Designing a nanobody against a Pseudomonas DUF6957 domain-containing protein

Target sequence: MVNELLEHVFYGPGHMLPGSGLDDELLLAAAREEFNGQQYRVVREWLILDVMVSEDFERLVSARGLQPAILFSQRVIFDSTGIKQGGVLLSGFMRHFEDCFFKAEEMVYVLGGRGARKHISMPALKELSKACKAVRQLPI

Starting nanobody (VHH) sequence: QLQLVESGGGLVQAGGSLRLSCTASGSTLDMGWFRQGPGKEREFVAVISRFLGLTYYVDSVKGRFTISRDNAKNTLYLQMNSLKSEDTAVYYCAAGSFVSMKFKYWGKGTRVTVSS

Computed backbone of the complex, before any changes:
Amino acid sequence: MVNELLEHVFYGPGHMLPGSGLDDELLLAAAREEFNGQQYRVVREWLILDVMVSEDFERLVSARGLQPAILFSQRVIFDSTGIKQGGVLLSGFMRHFEDCFFKAEEMVYVLGGRGARKHISMPALKELSKACKAVRQLPI
Amino acid sequence: QLQLVESGGGLVQAGGSLRLSCTASGSTLDMGWFRQGPGKEREFVAVISRFLGLTYYVDSVKGRFTISRDNAKNTLYLQMNSLKSEDTAVYYCAAGSFVSMKFKYWGKGTRVTVSS
């Protein structure tokens, strides 16, 4: 169930961004060549979410070399860790974003196709995180 | 610091063939060809990955153009067959990323003119 907070995140304003224009087969092959030996995921249907946090919290995150932005994806097409995909994904905080590469604190995310960059409140992020966990709990 | 020098451009009749070369001063980057026709914006032509030789082409040149590279010589090639007047352009060698299609290093270009 999507509540009012999540409706704003998914259907509210944002900045459209391109990702890699390669189809899945070529994108996977090219990513494997570029990130060989590294931990990475290839995703589609993604949003970069700038989390609205206090100035003090932002300074704490910055001191770790990070920014208070996260990646959300509804379609993980490859995970180098070998763990199955199929659900939704939330990343750790952003270390660096350039082109179609979202470098999170835990790994690199290769962004396929168009996505968007939006702001998200902490309450909305909490609801999104709960929704992501609920999807992963679905019976087979 | 990467330097790219194109060669092989010239005047050719429609239906003809031409082979472009690009010598790089060194590097292990992905490489590609772009072109800019008269009064047009620069457009993507083809790209080849640095190690596996994965290729990707714009639809208008598929089946007619072949990108290749010789890593031992740091040289990129574009074999252009069945040339059409709309292929007339300055062709640029570029180096960057296959995945993102963003290219940081550029040559000065070589002119190709296809006459009817």

The site on this DUF6957 domain-containing protein includes a helical stretch with nonpolar L26, L27, A29, A30 and A31 and acidic E33 and E34. Target strands contribute F101 and V110, and loops add S20, G21, L22, D99 and C100. Residues are numbered sequentially along each chain, not by an antibody scheme.

None of these binders has been made or tested, so all structures and binding effects are predictions. Each candidate alters the working design, the best one so far, which is initially the starting nanobody.

Q: Binder L52 rests against target E33 and makes a backbone hydrogen bond to it, while binder S100 touches target D99 and F101. What does L52N/S100I do?

A: The predicted effect is strongly negative, and the working design is unchanged. No reliable bound arrangement emerges, so contacts cannot explain the result, and neither replacement can be singled out.

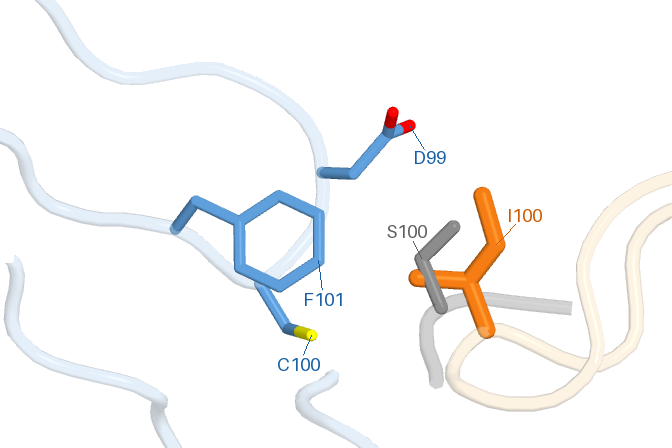
S100I is shown with the old side chain in gray, the new one in orange and target D99, C100 and F101 in blue. The close-ups each come from a single predicted structure, whose polar contacts are dashed; only those that persist from model to model count as bonds in the text.

Q: Binder F51 meets target E33 through packing and a backbone hydrogen bond, and binder Y56 lies against target L22 and L26. How does F51L/Y56G fare?

A: It has a large negative predicted effect and is dropped. L51 keeps both interactions with E33, but G56 makes no lasting contact. The likelier cause is removal of the ring that covers the two leucines, although this pair does not isolate it.

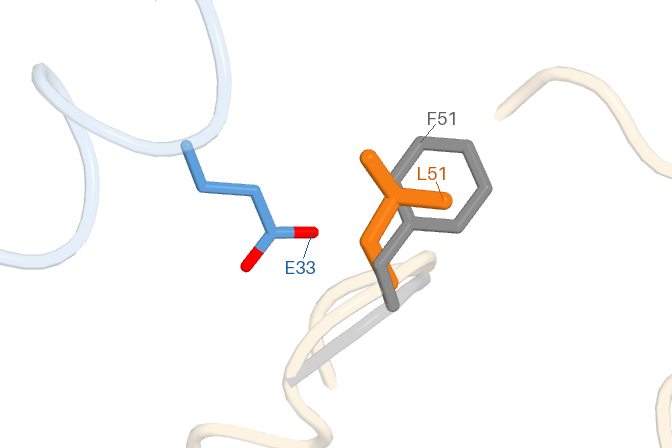
F51L is shown beside target E33.

Q: What happens with Y56D alone, which replaces the binder tyrosine lying on target L22 and L26?

A: The predicted effect is negative, so Y56 stays. D56 still touches L26 but loses L22. A short, charged side chain is probably a poor cover for this nonpolar patch.

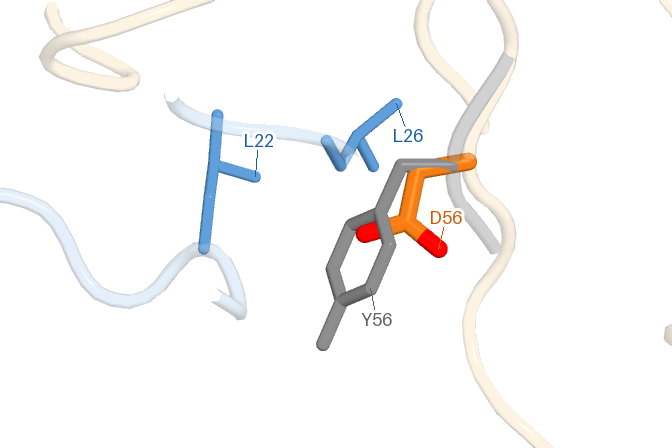
Y56D is shown with target L22 and L26.

Q: Binder L54 sits on target A29 and A30, and binder K102 leans on target D99. What follows from L54F/K102Y?

A: The candidate is set aside with a strongly negative predicted effect. Its position on the target is uncertain. A rigid ring may fit poorly against the helix alanines, but the loss of a positive charge near D99 could also matter.

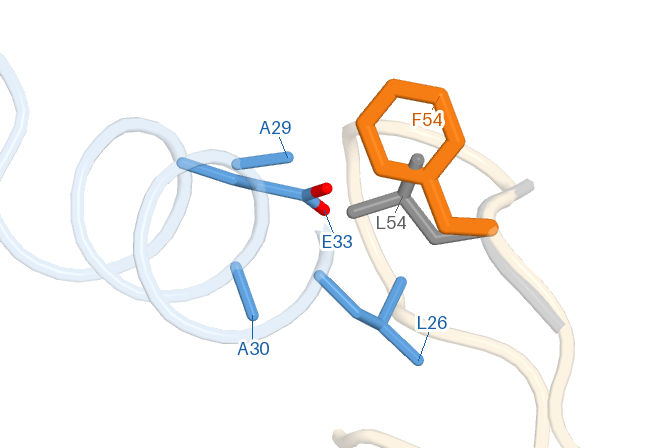
L54F is overlaid on the earlier design's pose, with target L26, A29, A30 and E33.

Q: Binder F98 contacts target L22, L26 and A30, and binder S100 contacts target D99 and F101. What comes of F98Y/S100T?

A: Both replacements are conservative, yet the predicted effect is strongly negative and neither is kept. There is no dependable model of the complex. A hydroxyl among nonpolar residues or an added branch at position 100 might be responsible.

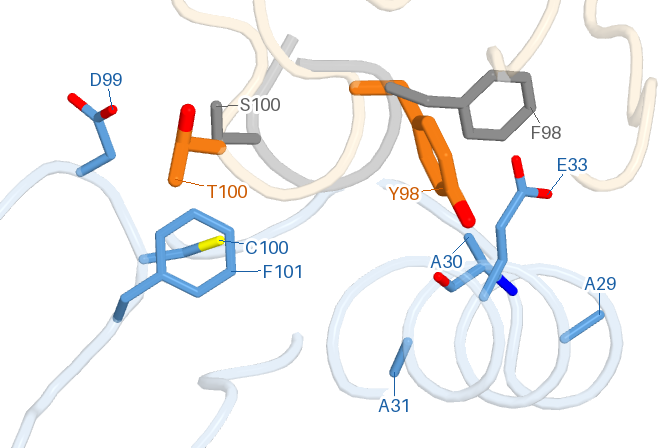
F98Y/S100T is overlaid on the earlier design's pose, with target residues including A30, D99 and F101.

Q: Binder S97 only grazes target E34 and F101. Binder V99 fits against target A30 and F101 and makes a backbone hydrogen bond to target S20. How does S97Y/V99S compare?

A: Its predicted effect is negative by a wide margin, and it is discarded. The new contacts cannot be assigned reliably. Serine may give up useful nonpolar packing, or tyrosine may crowd the loop.

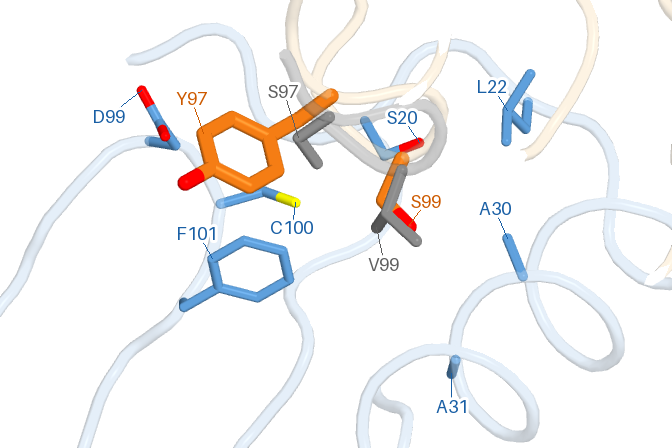
S97Y/V99S is shown with target residues including S20, A30 and F101.

Q: Binder L54 covers target A29 and A30. What is the effect of L54V alone?

A: The predicted effect is strongly negative, so L54 remains. The candidate finds no convincing placement, and here a single replacement is responsible. Valine is shorter and branches nearer the backbone, which suggests that this position needs leucine's reach or shape.

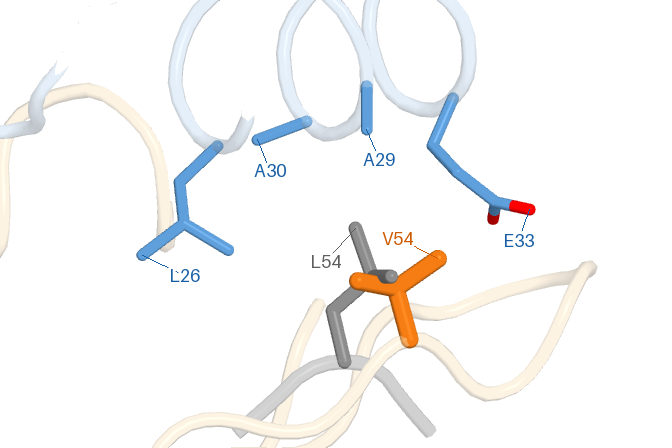
L54V is shown with target L26, A29, A30 and E33.

Q: Binder L54 touches target A29 and A30, and binder Y56 touches target L22 and L26. What does L54N/Y56R bring?

A: A large negative predicted effect leaves the working design as it is. No trustworthy contacts are available, but putting polar and charged groups over a nonpolar surface plausibly costs packing.

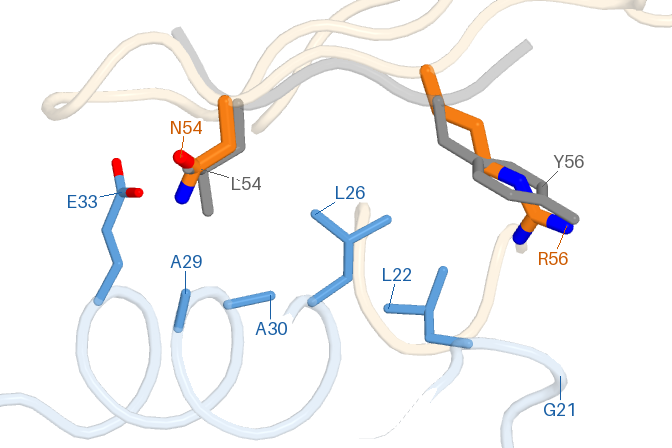
L54N/Y56R is shown with target residues including L22, L26, A29 and A30.

Q: Binder V99 lies against target A30 and F101, with its backbone bonded to target S20. What does V99I do?

A: The predicted effect is strongly positive, and this candidate becomes the working design. I99 keeps the same partners, while binder S100 loses its contact with target F101. The extra methyl group may fill the nonpolar space more fully, though the contacts alone do not explain the gain.

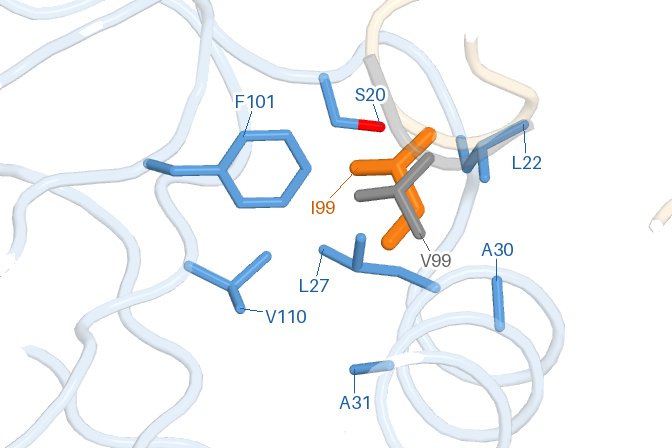
V99I is shown with target residues including S20, A30, A31 and F101.

Q: Binder F98 covers target L22, L26 and A30, and binder I99 engages target S20, A30 and F101. How does F98V/I99K fare?

A: With a strongly negative predicted effect, it is not carried forward. Its bound arrangement is unresolved. Burying a lysine charge in nonpolar surroundings is probably costly, and shrinking residue 98 may add to that.

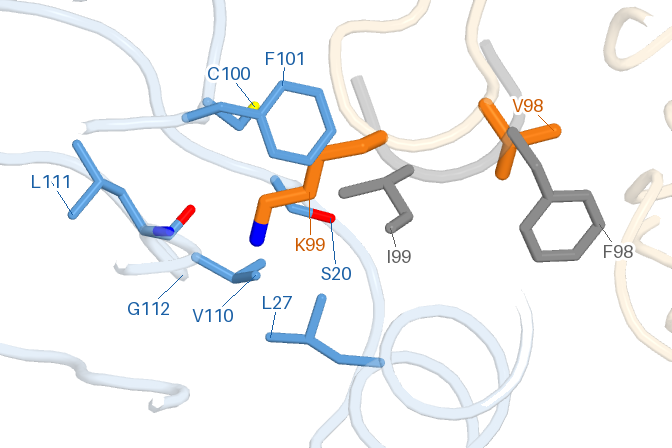
F98V/I99K is overlaid on the earlier design's pose, with target residues including S20, L27, F101 and V110.

Q: Binder F51 rests on target E33 and hydrogen bonds to it through the backbone. What comes of F51H?

A: The predicted effect is about neutral, and the working design keeps F51. H51 preserves both interactions, although binder R50 loses a salt bridge to target E34. A backbone bond does not require a particular side chain, which may explain the tolerance.

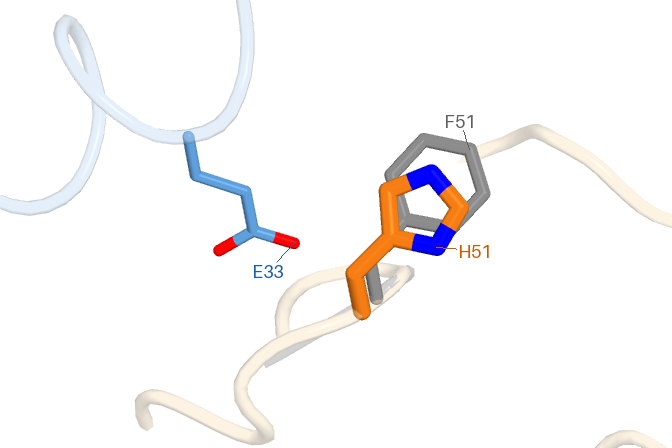
F51H is shown beside target E33.

Q: Binder S97 now just brushes target F101. What happens with S97A?

A: This replacement has a negative predicted effect and is dropped. A97 has no consistent contact with the target. So faint an original contact hardly explains the result, but a polar group here may help support the loop.

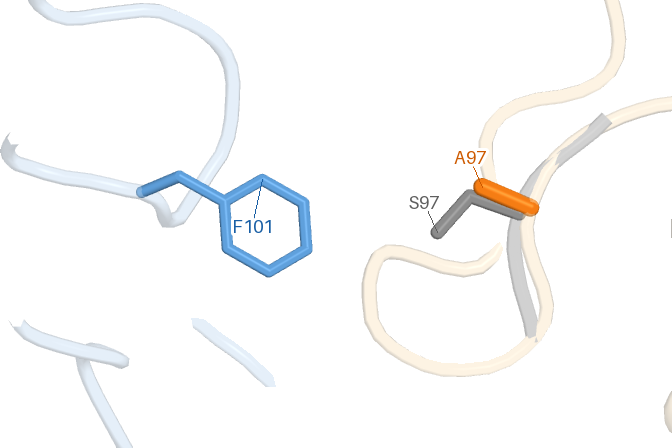
S97A is shown beside target F101.

Q: Binder L54 now spans target L26, A29 and A30, and binder S100 touches target D99. What does L54F/S100T do?

A: The predicted effect is strongly negative, and neither replacement is adopted. The complex cannot be modelled with confidence. Each has appeared in another unfavorable pair but never alone, so crowding by F54 remains only a possibility.

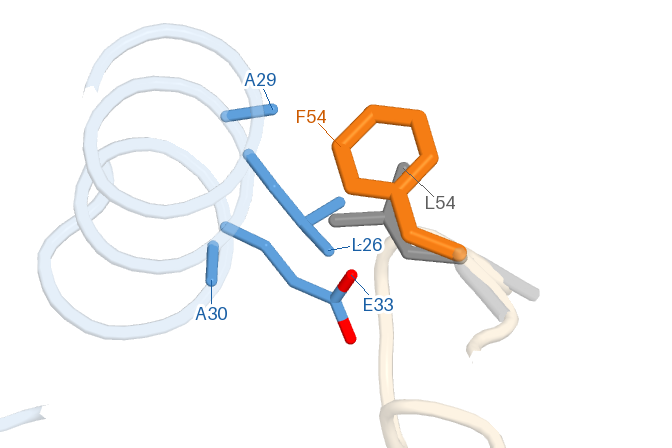
L54F is superimposed on the earlier design's pose, beside target L26, A29, A30 and E33.

Q: F51S removes the ring from the binder residue that lies against target E33 and bonds to it through the backbone. What is the result?

A: The predicted effect is essentially neutral, so F51 stays. S51 retains both interactions. Elsewhere, binder R50 loses its backbone bond to E33, and binder D30 no longer holds its like charge close to that residue. These shifts may offset each other, and the ring appears dispensable.

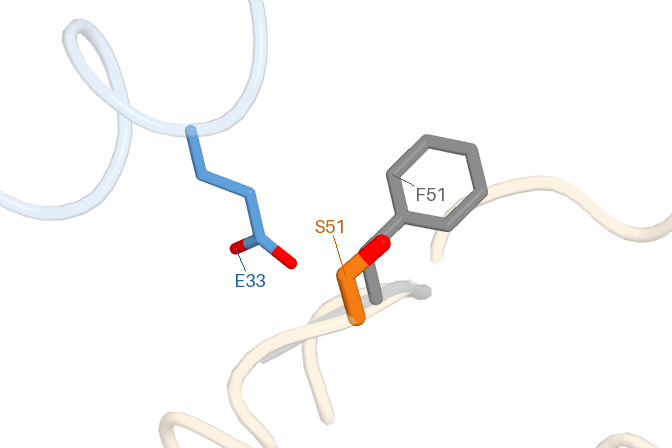
F51S is shown beside target E33.

Q: Binder R50 makes a backbone hydrogen bond to target E33 and a salt bridge to target E34, while binder K102 touches target D99. How does R50T/K102I compare?

A: A strongly negative predicted effect rules it out. T50 keeps the backbone bond but not the salt bridge, I102 still touches D99, and binder K104 gains a salt bridge to target E98. Removing two positive charges beside acidic target residues probably outweighs that gain, though their shares are unknown.

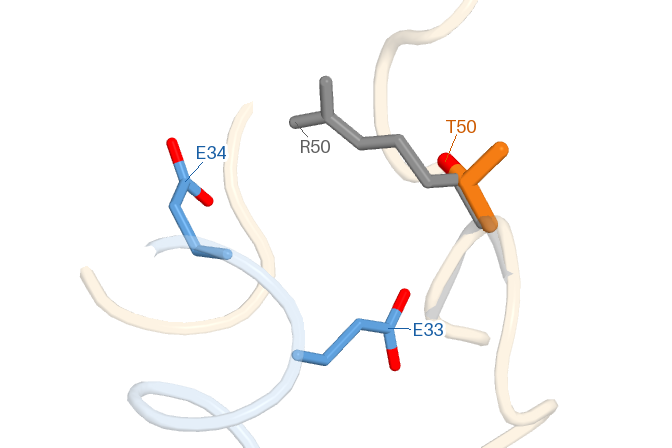
R50T is shown with target E33 and E34.

Q: Binder S97 lightly touches target F101, and binder F98 lies on target L22, L26 and A30. What follows from S97N/F98M?

A: The predicted effect is positive, and both replacements join the working design. N97 hydrogen bonds to target E34 and rests against F101, M98 touches only L26, and binder I99 gains target A31. E34 loses both its salt bridge with binder R50 and its closeness to the like charge of binder D30. The asparagine amide may drive the gain, or flexible methionine may let the loop settle, but the two are not separated.

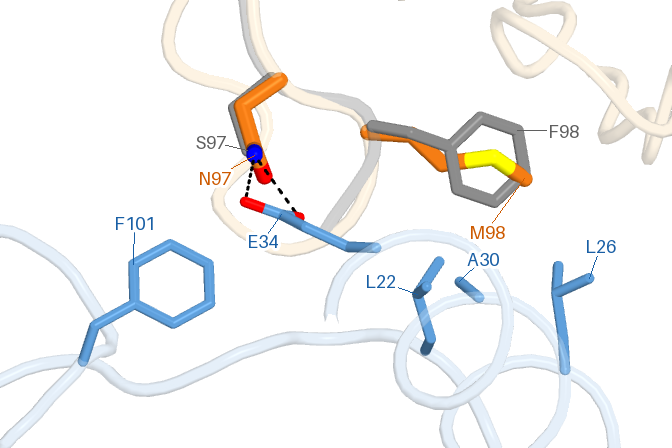
S97N/F98M is shown with target L22, L26, A30, E34 and F101.

Q: Binder S100 now sits against target D99 and C100. What does S100K do?

A: Its predicted effect is negative, so S100 is retained. K100 keeps both contacts, reaches target F101 and forms a salt bridge with D99. Binder R50 and K102 gain salt bridges to target E34 and D99 respectively, while binder I99 trades target A31 for E34. The added contacts do not explain the decline. Perhaps I99 is seated less well, or the salt bridges fail to repay the cost of shedding water.

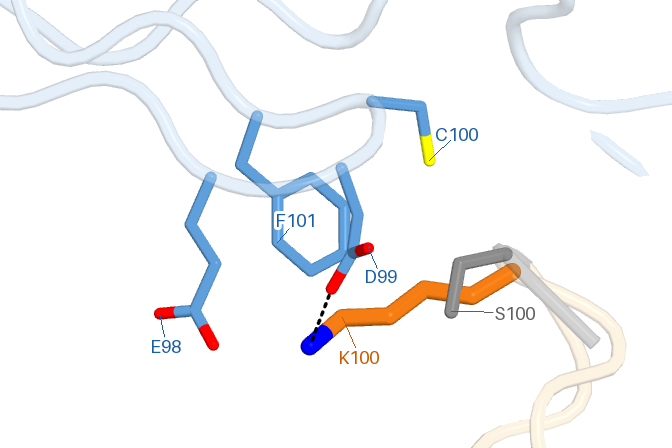
S100K is shown with target E98, D99, C100 and F101.

Q: Binder R50 bonds through its backbone to target E33, and binder L54 covers target L26, A29 and A30. How does R50Y/L54Y fare?

A: The predicted effect is large and negative, and the working design stands. Y50 keeps the backbone bond, while Y54 touches L26 and A29 but loses A30. A poorer fit on the helix and the loss of a positive charge may both contribute.

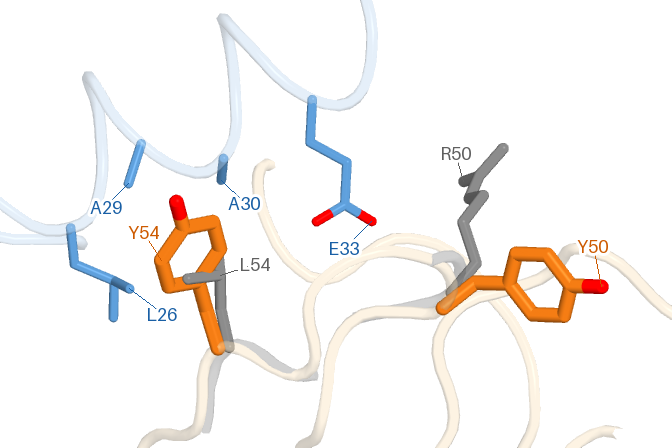
R50Y/L54Y is shown with target L26, A29, A30 and E33.

The best design overall carries S97N/F98M/V99I. Their combined predicted effect relative to the start is strongly positive, and the interface is modelled with confidence.

Final sequence: QLQLVESGGGLVQAGGSLRLSCTASGSTLDMGWFRQGPGKEREFVAVISRFLGLTYYVDSVKGRFTISRDNAKNTLYLQMNSLKSEDTAVYYCAAGNMISMKFKYWGKGTRVTVSS

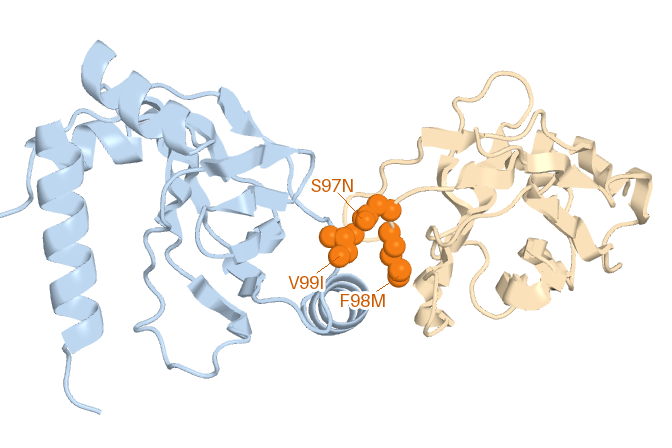
The final complex is shown with the target in pale blue, the binder in pale orange and the side chains that differ from the start as orange spheres.

The predictions favor a binder that covers the target's nonpolar patch with closely fitting side chains. That means isoleucine at binder position 99 against target A30, A31 and F101, leucine at 54 across target L26, A29 and A30, and tyrosine at 56 on target L26. Methionine at 98 is favored together with asparagine at 97, which hydrogen bonds to target E34.

Around that core, binder S49 and the backbone of positions 50 to 52 hold target E33, and position 51 accepts phenylalanine, histidine or serine. The predictions favor a small serine at 100 beside target D99 and C100. They also support keeping binder R50 and K102 near the acidic residues, although that evidence comes only from paired replacements.

They disfavor valine at 54, aspartate at 56, alanine at 97 and lysine at 100, despite the salt bridges that come with it. Paired replacements also argue, less directly, against aromatic or polar residues at 54, glycine at 56, and polar or charged residues at 99.